The target is the ATP-dependent Clp protease adapter protein ClpS from Oscillatoriales.

Target sequence: MSVETLEKRSTVRKLAPRYRVLLHNDEFNSMEYVVQTLMQTIPSLTQPQAVSIMMEAHTNGIALVIICAQEHAEFYCETLKNHGLTSTIEPDE

Starting nanobody, numbered sequentially along the chain: QVQLQESGGGLVQPGGSLRLSCAASGSISGADAVGWYRQAPGKQREPVAISLSRILTFYAEPVKGRFTISRDNAQNKVYLQMNSLKPEDTAVYYCWLYIKATRTESWGQGTQVTVSS

The two are predicted to dock like this:
Amino acid sequence: MSVETLEKRSTVRKLAPRYRVLLHNDEFNSMEYVVQTLMQTIPSLTQPQAVSIMMEAHTNGIALVIICAQEHAEFYCETLKNHGLTSTIEPDE
Amino acid sequence: QVQLQESGGGLVQPGGSLRLSCAASGSISGADAVGWYRQAPGKQREPVAISLSRILTFYAEPVKGRFTISRDNAQNKVYLQMNSLKPEDTAVYYCWLYIKATRTESWGQGTQVTVSS
């Protein structure tokens, strides 16, 4: 005699896709301009964080700026490019 | 070409302090960045502390809160105060200067810092 087992429904919220905003090395703009532009574009960045991102891009050719939702990542990347910086996005997987 | 000469390295016990000095043969006020790199045996040279302006400073994560960069533009010197030293800070420390207009990097000869009991 089998007993009917209630299956508890597990509600697992899918995380919204997250994207990495990347900054590439800049051989044209001054280091100070890059830092200022990062801070103006991405309000959550502190000055020390923006300097660190710029130095990583200078030293290693590429740096992670921020991980965020796709719409914000696209906006940040487009805004950085409009100010003359080289930026790309990719899924954070 | 600006010539850079480091001094102040040496042997120190863990928890100790050292102050590195870098004398430049020319003006450092016109440089886009000045500071310090280090290279431990078998590792790549890495930035430690870089001054871009009077308020814009980079510190590598392992040294934040322990190291302080400063400069004396009148004497063309750059300093690195290193406190609470750890064995993992053992490296050759290089003074570095960057001029964006000419894309020129200048490097010192390096000074050895050894942190060991």

All structures and binding effects described here are computed, not measured.

## Candidate 1: L52P

The modeled complex suggests that L52P, in the nanobody's CDR2, loosens binding relative to the starting design. The leucine rests against target M31 and M54, while the proline variant cannot be placed with confidence. Proline may both shorten that hydrophobic reach and distort the loop.

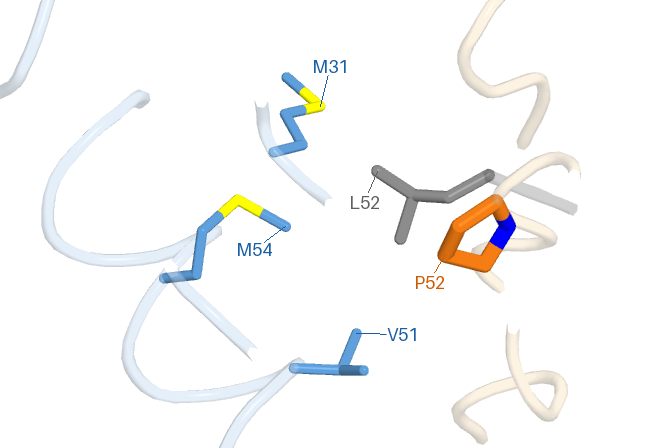
L52P near target M31, V51 and M54, with the old side chain gray, the new one orange and target residues blue. Dashes in these pictures mark polar contacts in a single prediction; the text goes by what most predictions agree on, which may be fewer bonds.

## Candidate 2: L56N

If L56N were made in CDR2, binding would probably be about the same. Asparagine keeps leucine's contacts with target E32 and Q47, reaches V51, and hydrogen bonds to E32, as binder S53 now does too. These bonds may simply offset the loss of nonpolar surface.

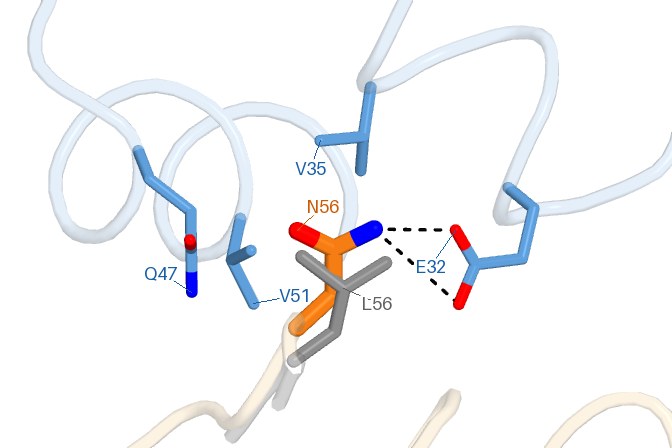
L56N beside target E32, V35, Q47 and V51.

## Candidate 3: I55H

Under I55H, predicted affinity holds steady. This CDR2 isoleucine only grazes target Q47, and histidine finds no lasting partner, so there seems to be little at stake here.

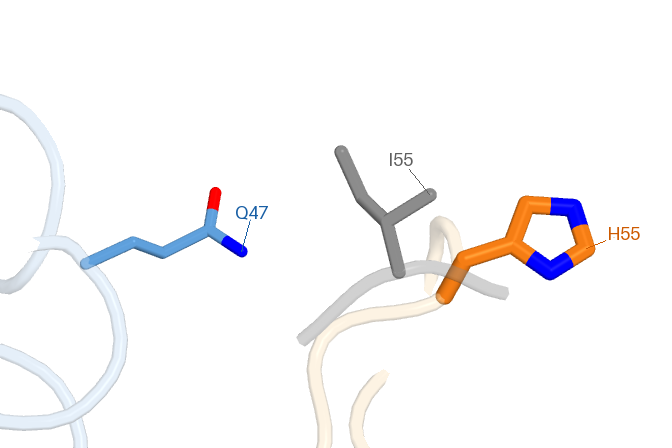
I55H with target Q47.

## Candidate 4: L52S

The L52S substitution is predicted to be affinity-reducing. Leucine's fit against target M31 and M54 gives way to an uncertain binding arrangement. With both serine and proline faring worse, those methionines appear to favor a sizeable hydrophobic neighbor.

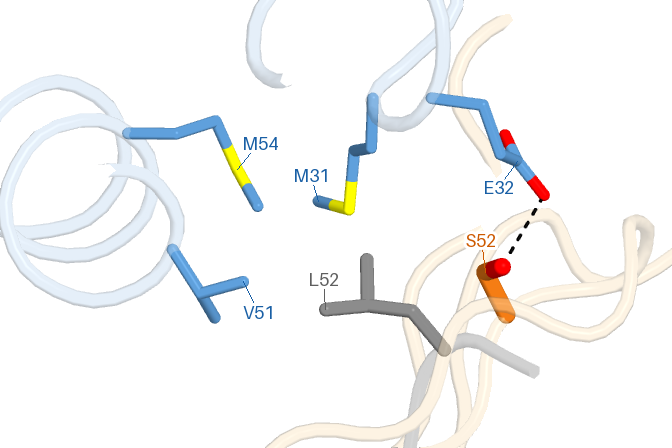
L52S among target M31, E32, V51 and M54.

## Candidate 5: K100S

With K100S in CDR3, binding is expected to stay level with the current lead, still the starting design. Lysine hydrogen bonds to the backbone of target D26, E27 and N29, whereas serine only skims N29, S30 and M31. Binder R103 also loses its salt bridge to target E27. New contacts may compensate: binder Y37 bonds to target T59, and binder W96 meets target M31.

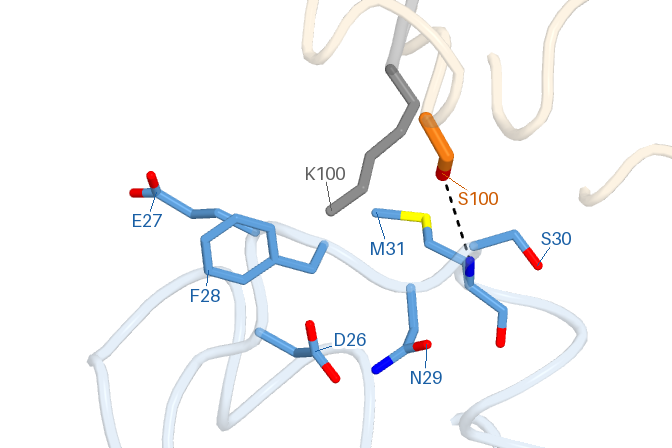
K100S along target residues D26 through M31.

## Candidate 6: I50N

Modeling suggests that I50N weakens binding. This CDR2 isoleucine lies against target M55, and no reliable complex emerges with asparagine. A polar amide is probably a poor partner for methionine, which offers little to replace its hydrogen bonds with water.

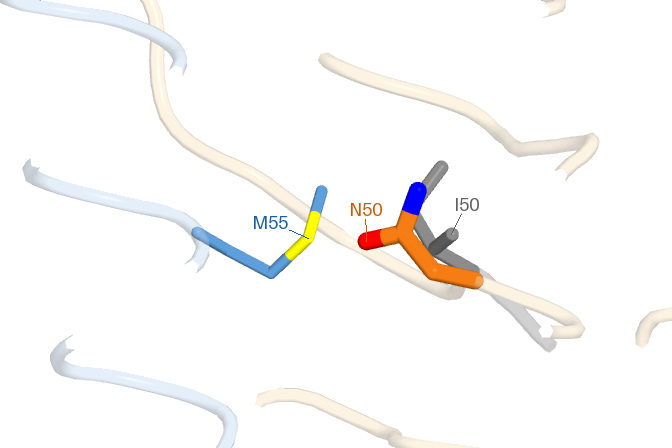
I50N next to target M55.

## Candidate 7: L56D

Making L56D would probably compromise binding. Leucine touches target E32 and Q47, but the aspartate variant has no dependable placement. Since the similarly shaped, neutral asparagine is tolerated, repulsion from the negative E32 is a plausible cause.

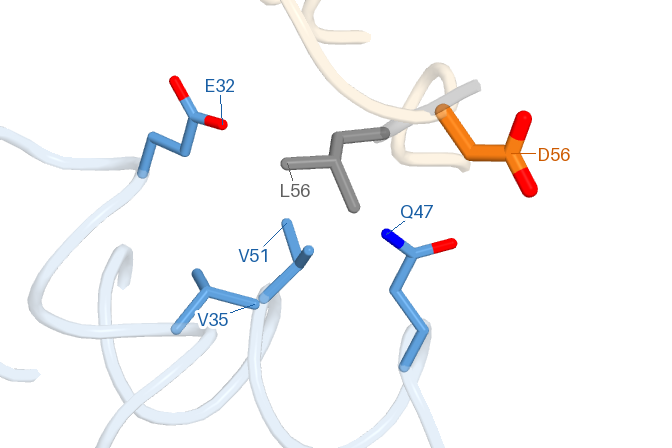
L56D with target E32, V35, Q47 and V51.

## Candidate 8: T57A

Computed affinity stays about level under T57A. Threonine and alanine both merely brush target V51, suggesting that this CDR2 side chain contributes little. Binder K100 loses contact with target F28 at no apparent cost.

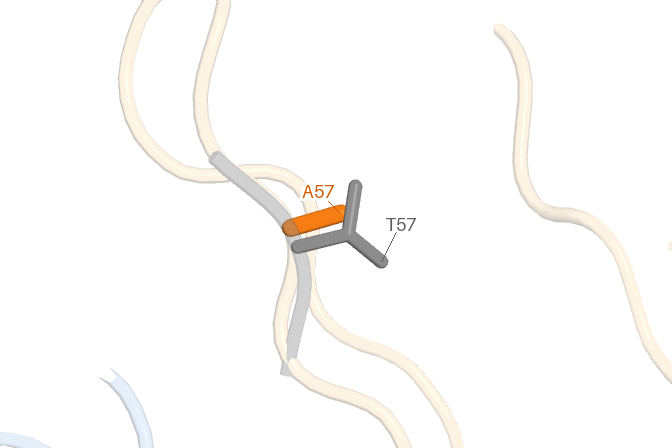
T57A, with no target residue close enough to draw.

## Candidate 9: L56R

The prediction classes L56R as affinity-reducing. Arginine might look like a partner for target E32, which leucine contacts, yet no convincing complex forms. Either charge fares worse here than leucine or asparagine, so the site seems to prefer a neutral side chain of moderate size.

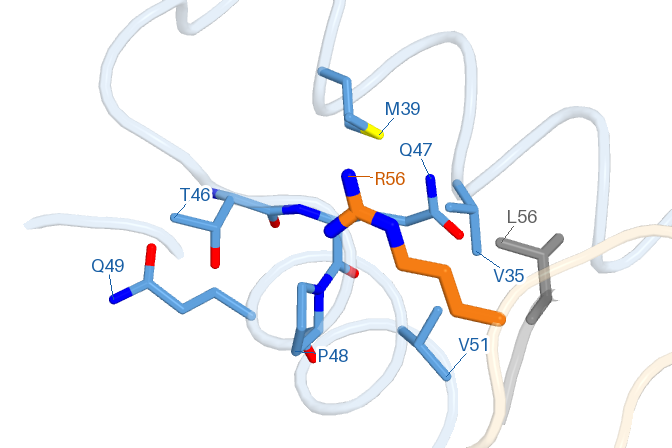
L56R overlaid on the earlier design's pose, near target V35, M39, Q47, P48 and V51.

## Candidate 10: F58D

Once F58D is introduced in CDR2, binding is expected to decrease. Phenylalanine covers target V51, S52 and M55, and with aspartate the nanobody's position becomes uncertain. Burying a charge against this largely nonpolar patch is likely costly.

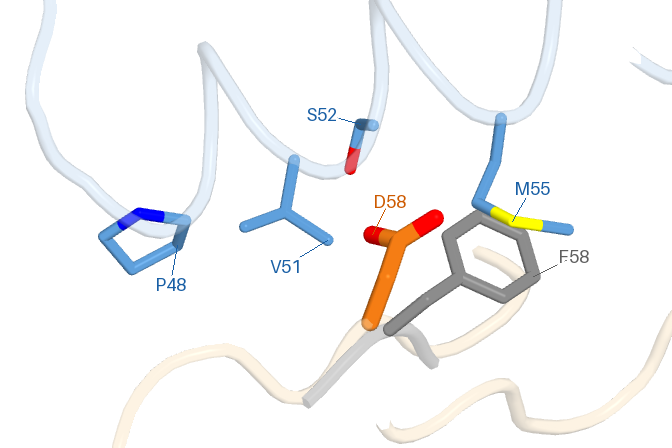
F58D overlaid on the earlier design's pose, beside target P48, V51, S52 and M55.

## Candidate 11: W96H

Modeling points to looser binding with W96H in CDR3. Tryptophan makes only glancing contact with target H58, yet the histidine variant has no well-defined binding mode. That light contact does not explain the loss, though the large ring may support the nanobody's own structure.

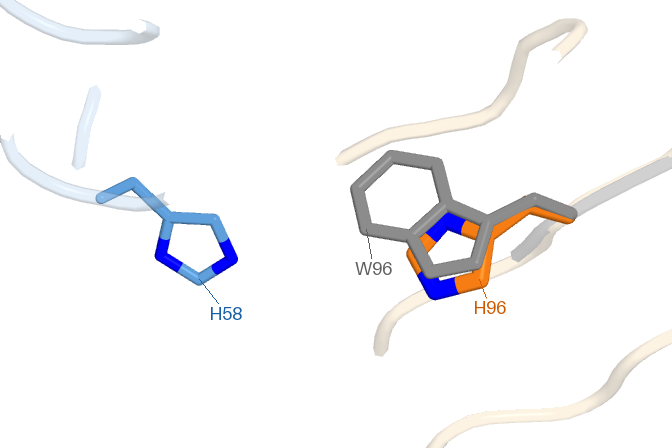
W96H overlaid on the earlier design's pose, near target H58.

## Candidate 12: T57V

If T57V were made, binding would probably be unaffected. A faint contact with target V51 is exchanged for an equally faint one with Q47. As with alanine, removing threonine's hydroxyl seems to matter little.

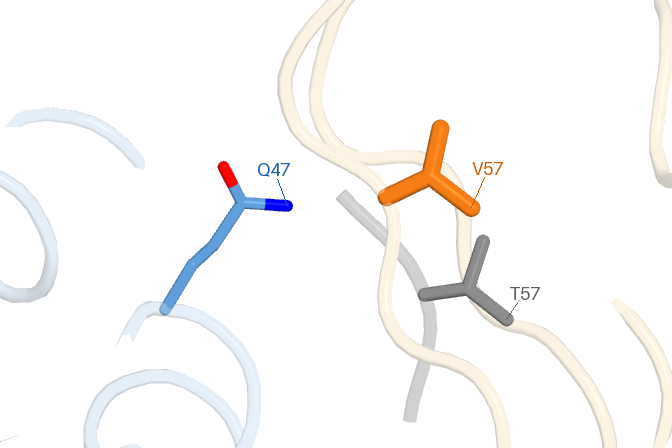
T57V beside target Q47.

## Candidate 13: E105G

Under E105G in CDR3, predicted affinity goes down. Glutamate only just reaches target H58, and the glycine variant yields no trustworthy complex. The contacts leave the cause open, but lost charge or a floppier backbone could contribute.

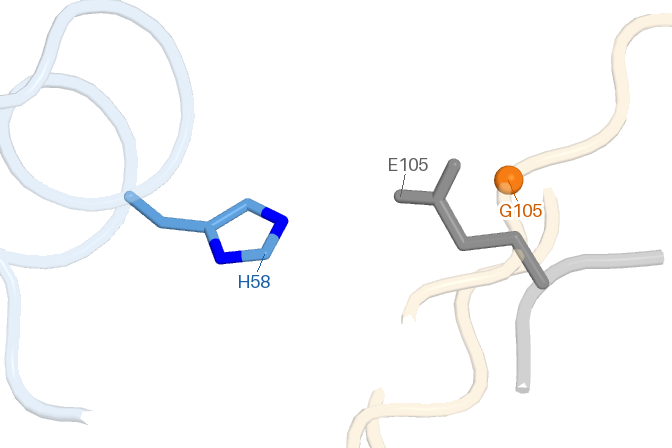
E105G near target H58.

## Candidate 14: E105D

The E105D substitution is predicted to be affinity-enhancing, and this candidate becomes the current lead. Aspartate turns a marginal contact with target H58 into a hydrogen bond, perhaps because its shorter chain positions the carboxylate better. In CDR1, binder D32 now touches target M31 and bonds to its backbone, while binder W96 takes over from binder F58 against target M55.

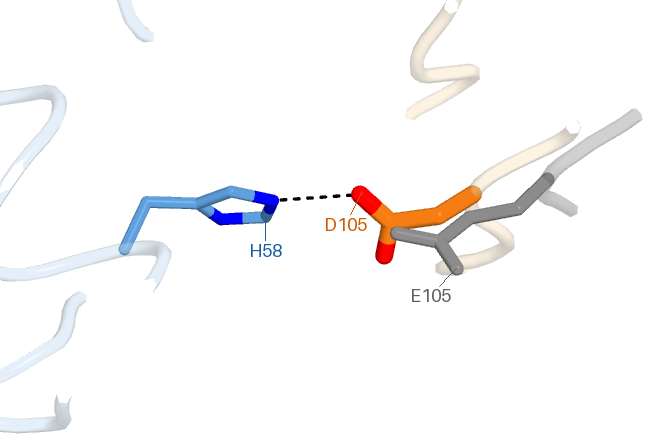
E105D with target H58.

## Candidate 15: F58T

With F58T added, binding is expected to increase greatly over the current lead, so it is carried forward with E105D. Phenylalanine sits against target V51 and S52, whereas threonine contacts P48 and V51 and hydrogen bonds to Q47. Binder I50 also reaches target V51, and binder S53 bonds to target E32. Unlike aspartate, threonine offers a hydrogen bond without a charge, and its small size may let CDR2 settle closer.

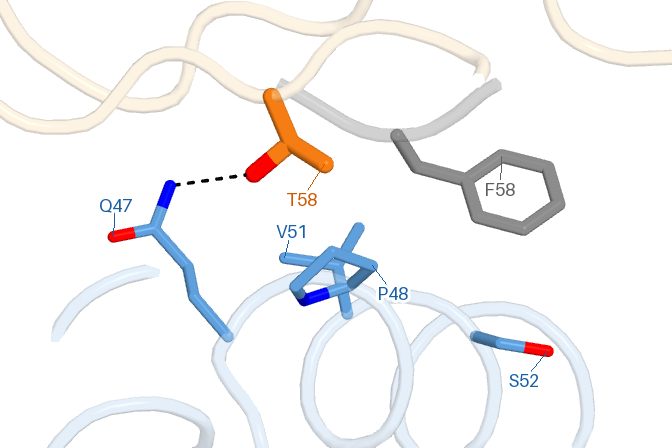
F58T among target Q47, P48, V51 and S52.

## Candidate 16: Y98F

Modeling suggests that Y98F in CDR3 loosens binding sharply versus the current lead. Tyrosine nestles against target M31 and H58, and without its hydroxyl the complex cannot be confidently modeled. No hydrogen bond from that hydroxyl to the target is seen, so the contacts do not explain so large a drop.

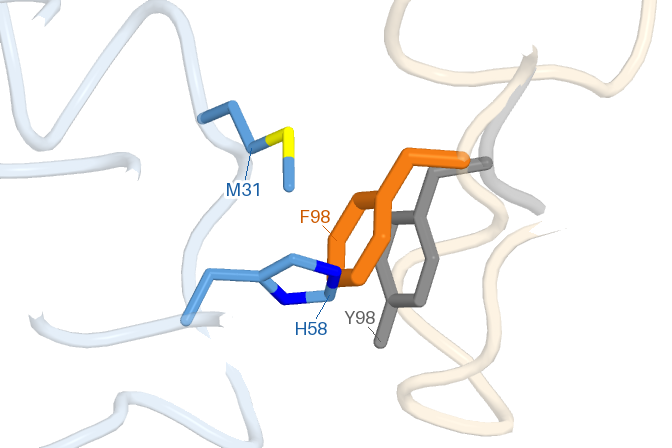
Y98F overlaid on the earlier design's pose, with target M31 and H58.

## Candidate 17: K100P

Making K100P would probably improve binding, and it joins E105D and F58T in the current lead. Before the substitution, lysine lies along target F28, N29 and S30 and bonds to the N29 backbone. Proline keeps no persistent target contact, so the benefit may be indirect, from stiffening CDR3 in a useful shape.

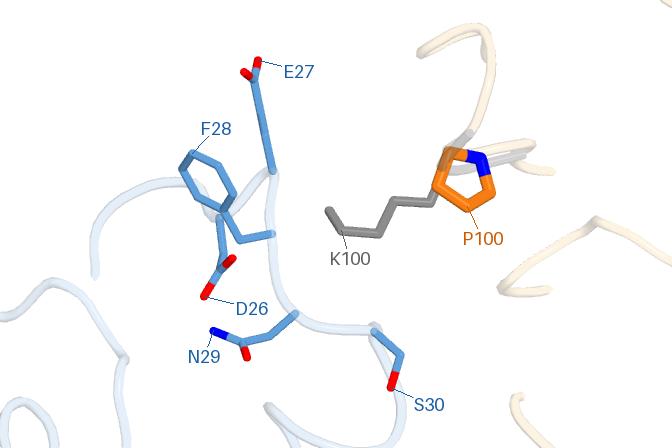
K100P beside target residues D26 through S30.

## Candidate 18: P100Q

Under P100Q, predicted affinity falls steeply, so proline stays. Glutamine adds hydrogen bonds to the backbone of target F28 and N29, but binder D32 loses its contact with target S30 and its bond to M31. Binder T58 also shifts from target P48 to V51. The new bonds may come at the expense of the wider fit.

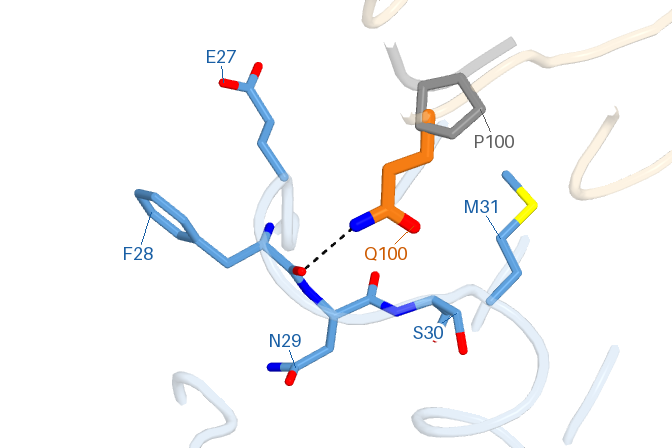
P100Q along target residues E27 through M31.

## What ClpS wants from a binder

The best design combines F58T, K100P and E105D, and is predicted to bind far better than the start, with a confidently modeled interface.

Final sequence: QVQLQESGGGLVQPGGSLRLSCAASGSISGADAVGWYRQAPGKQREPVAISLSRILTTYAEPVKGRFTISRDNAQNKVYLQMNSLKPEDTAVYYCWLYIPATRTDSWGQGTQVTVSS

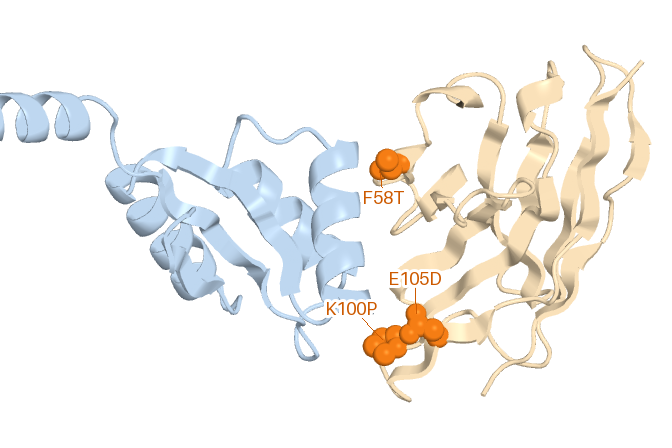
The final complex, with the target pale blue, the binder pale orange and the substituted side chains as orange spheres.

The predictions favor hydrophobic side chains against the target's helices. Binder L52 meets target M31, V35 and M54, binder I50 meets V51, and binder W96 meets M55. Binder Y98 lies against target M31 and H58 and is best kept as tyrosine.

Around these, they favor well-placed polar partners, mostly short ones: binder T58 for target Q47, D105 for target H58, S53 for target E32, and D32 for the target's M31 backbone. Binder R103 adds a salt bridge to target E27. On the nanobody, position 100 does best with proline despite having no steady target contact, while positions 55 and 57 tolerate the substitutions tried.

The changes to avoid in the binder, by these predictions, are a polar residue at 50, serine or proline at 52, either charge at 56, aspartate at 58, histidine at 96, phenylalanine at 98, glutamine at 100 and glycine at 105. Extra hydrogen bonds appear to help only when they suit the fit of the whole interface.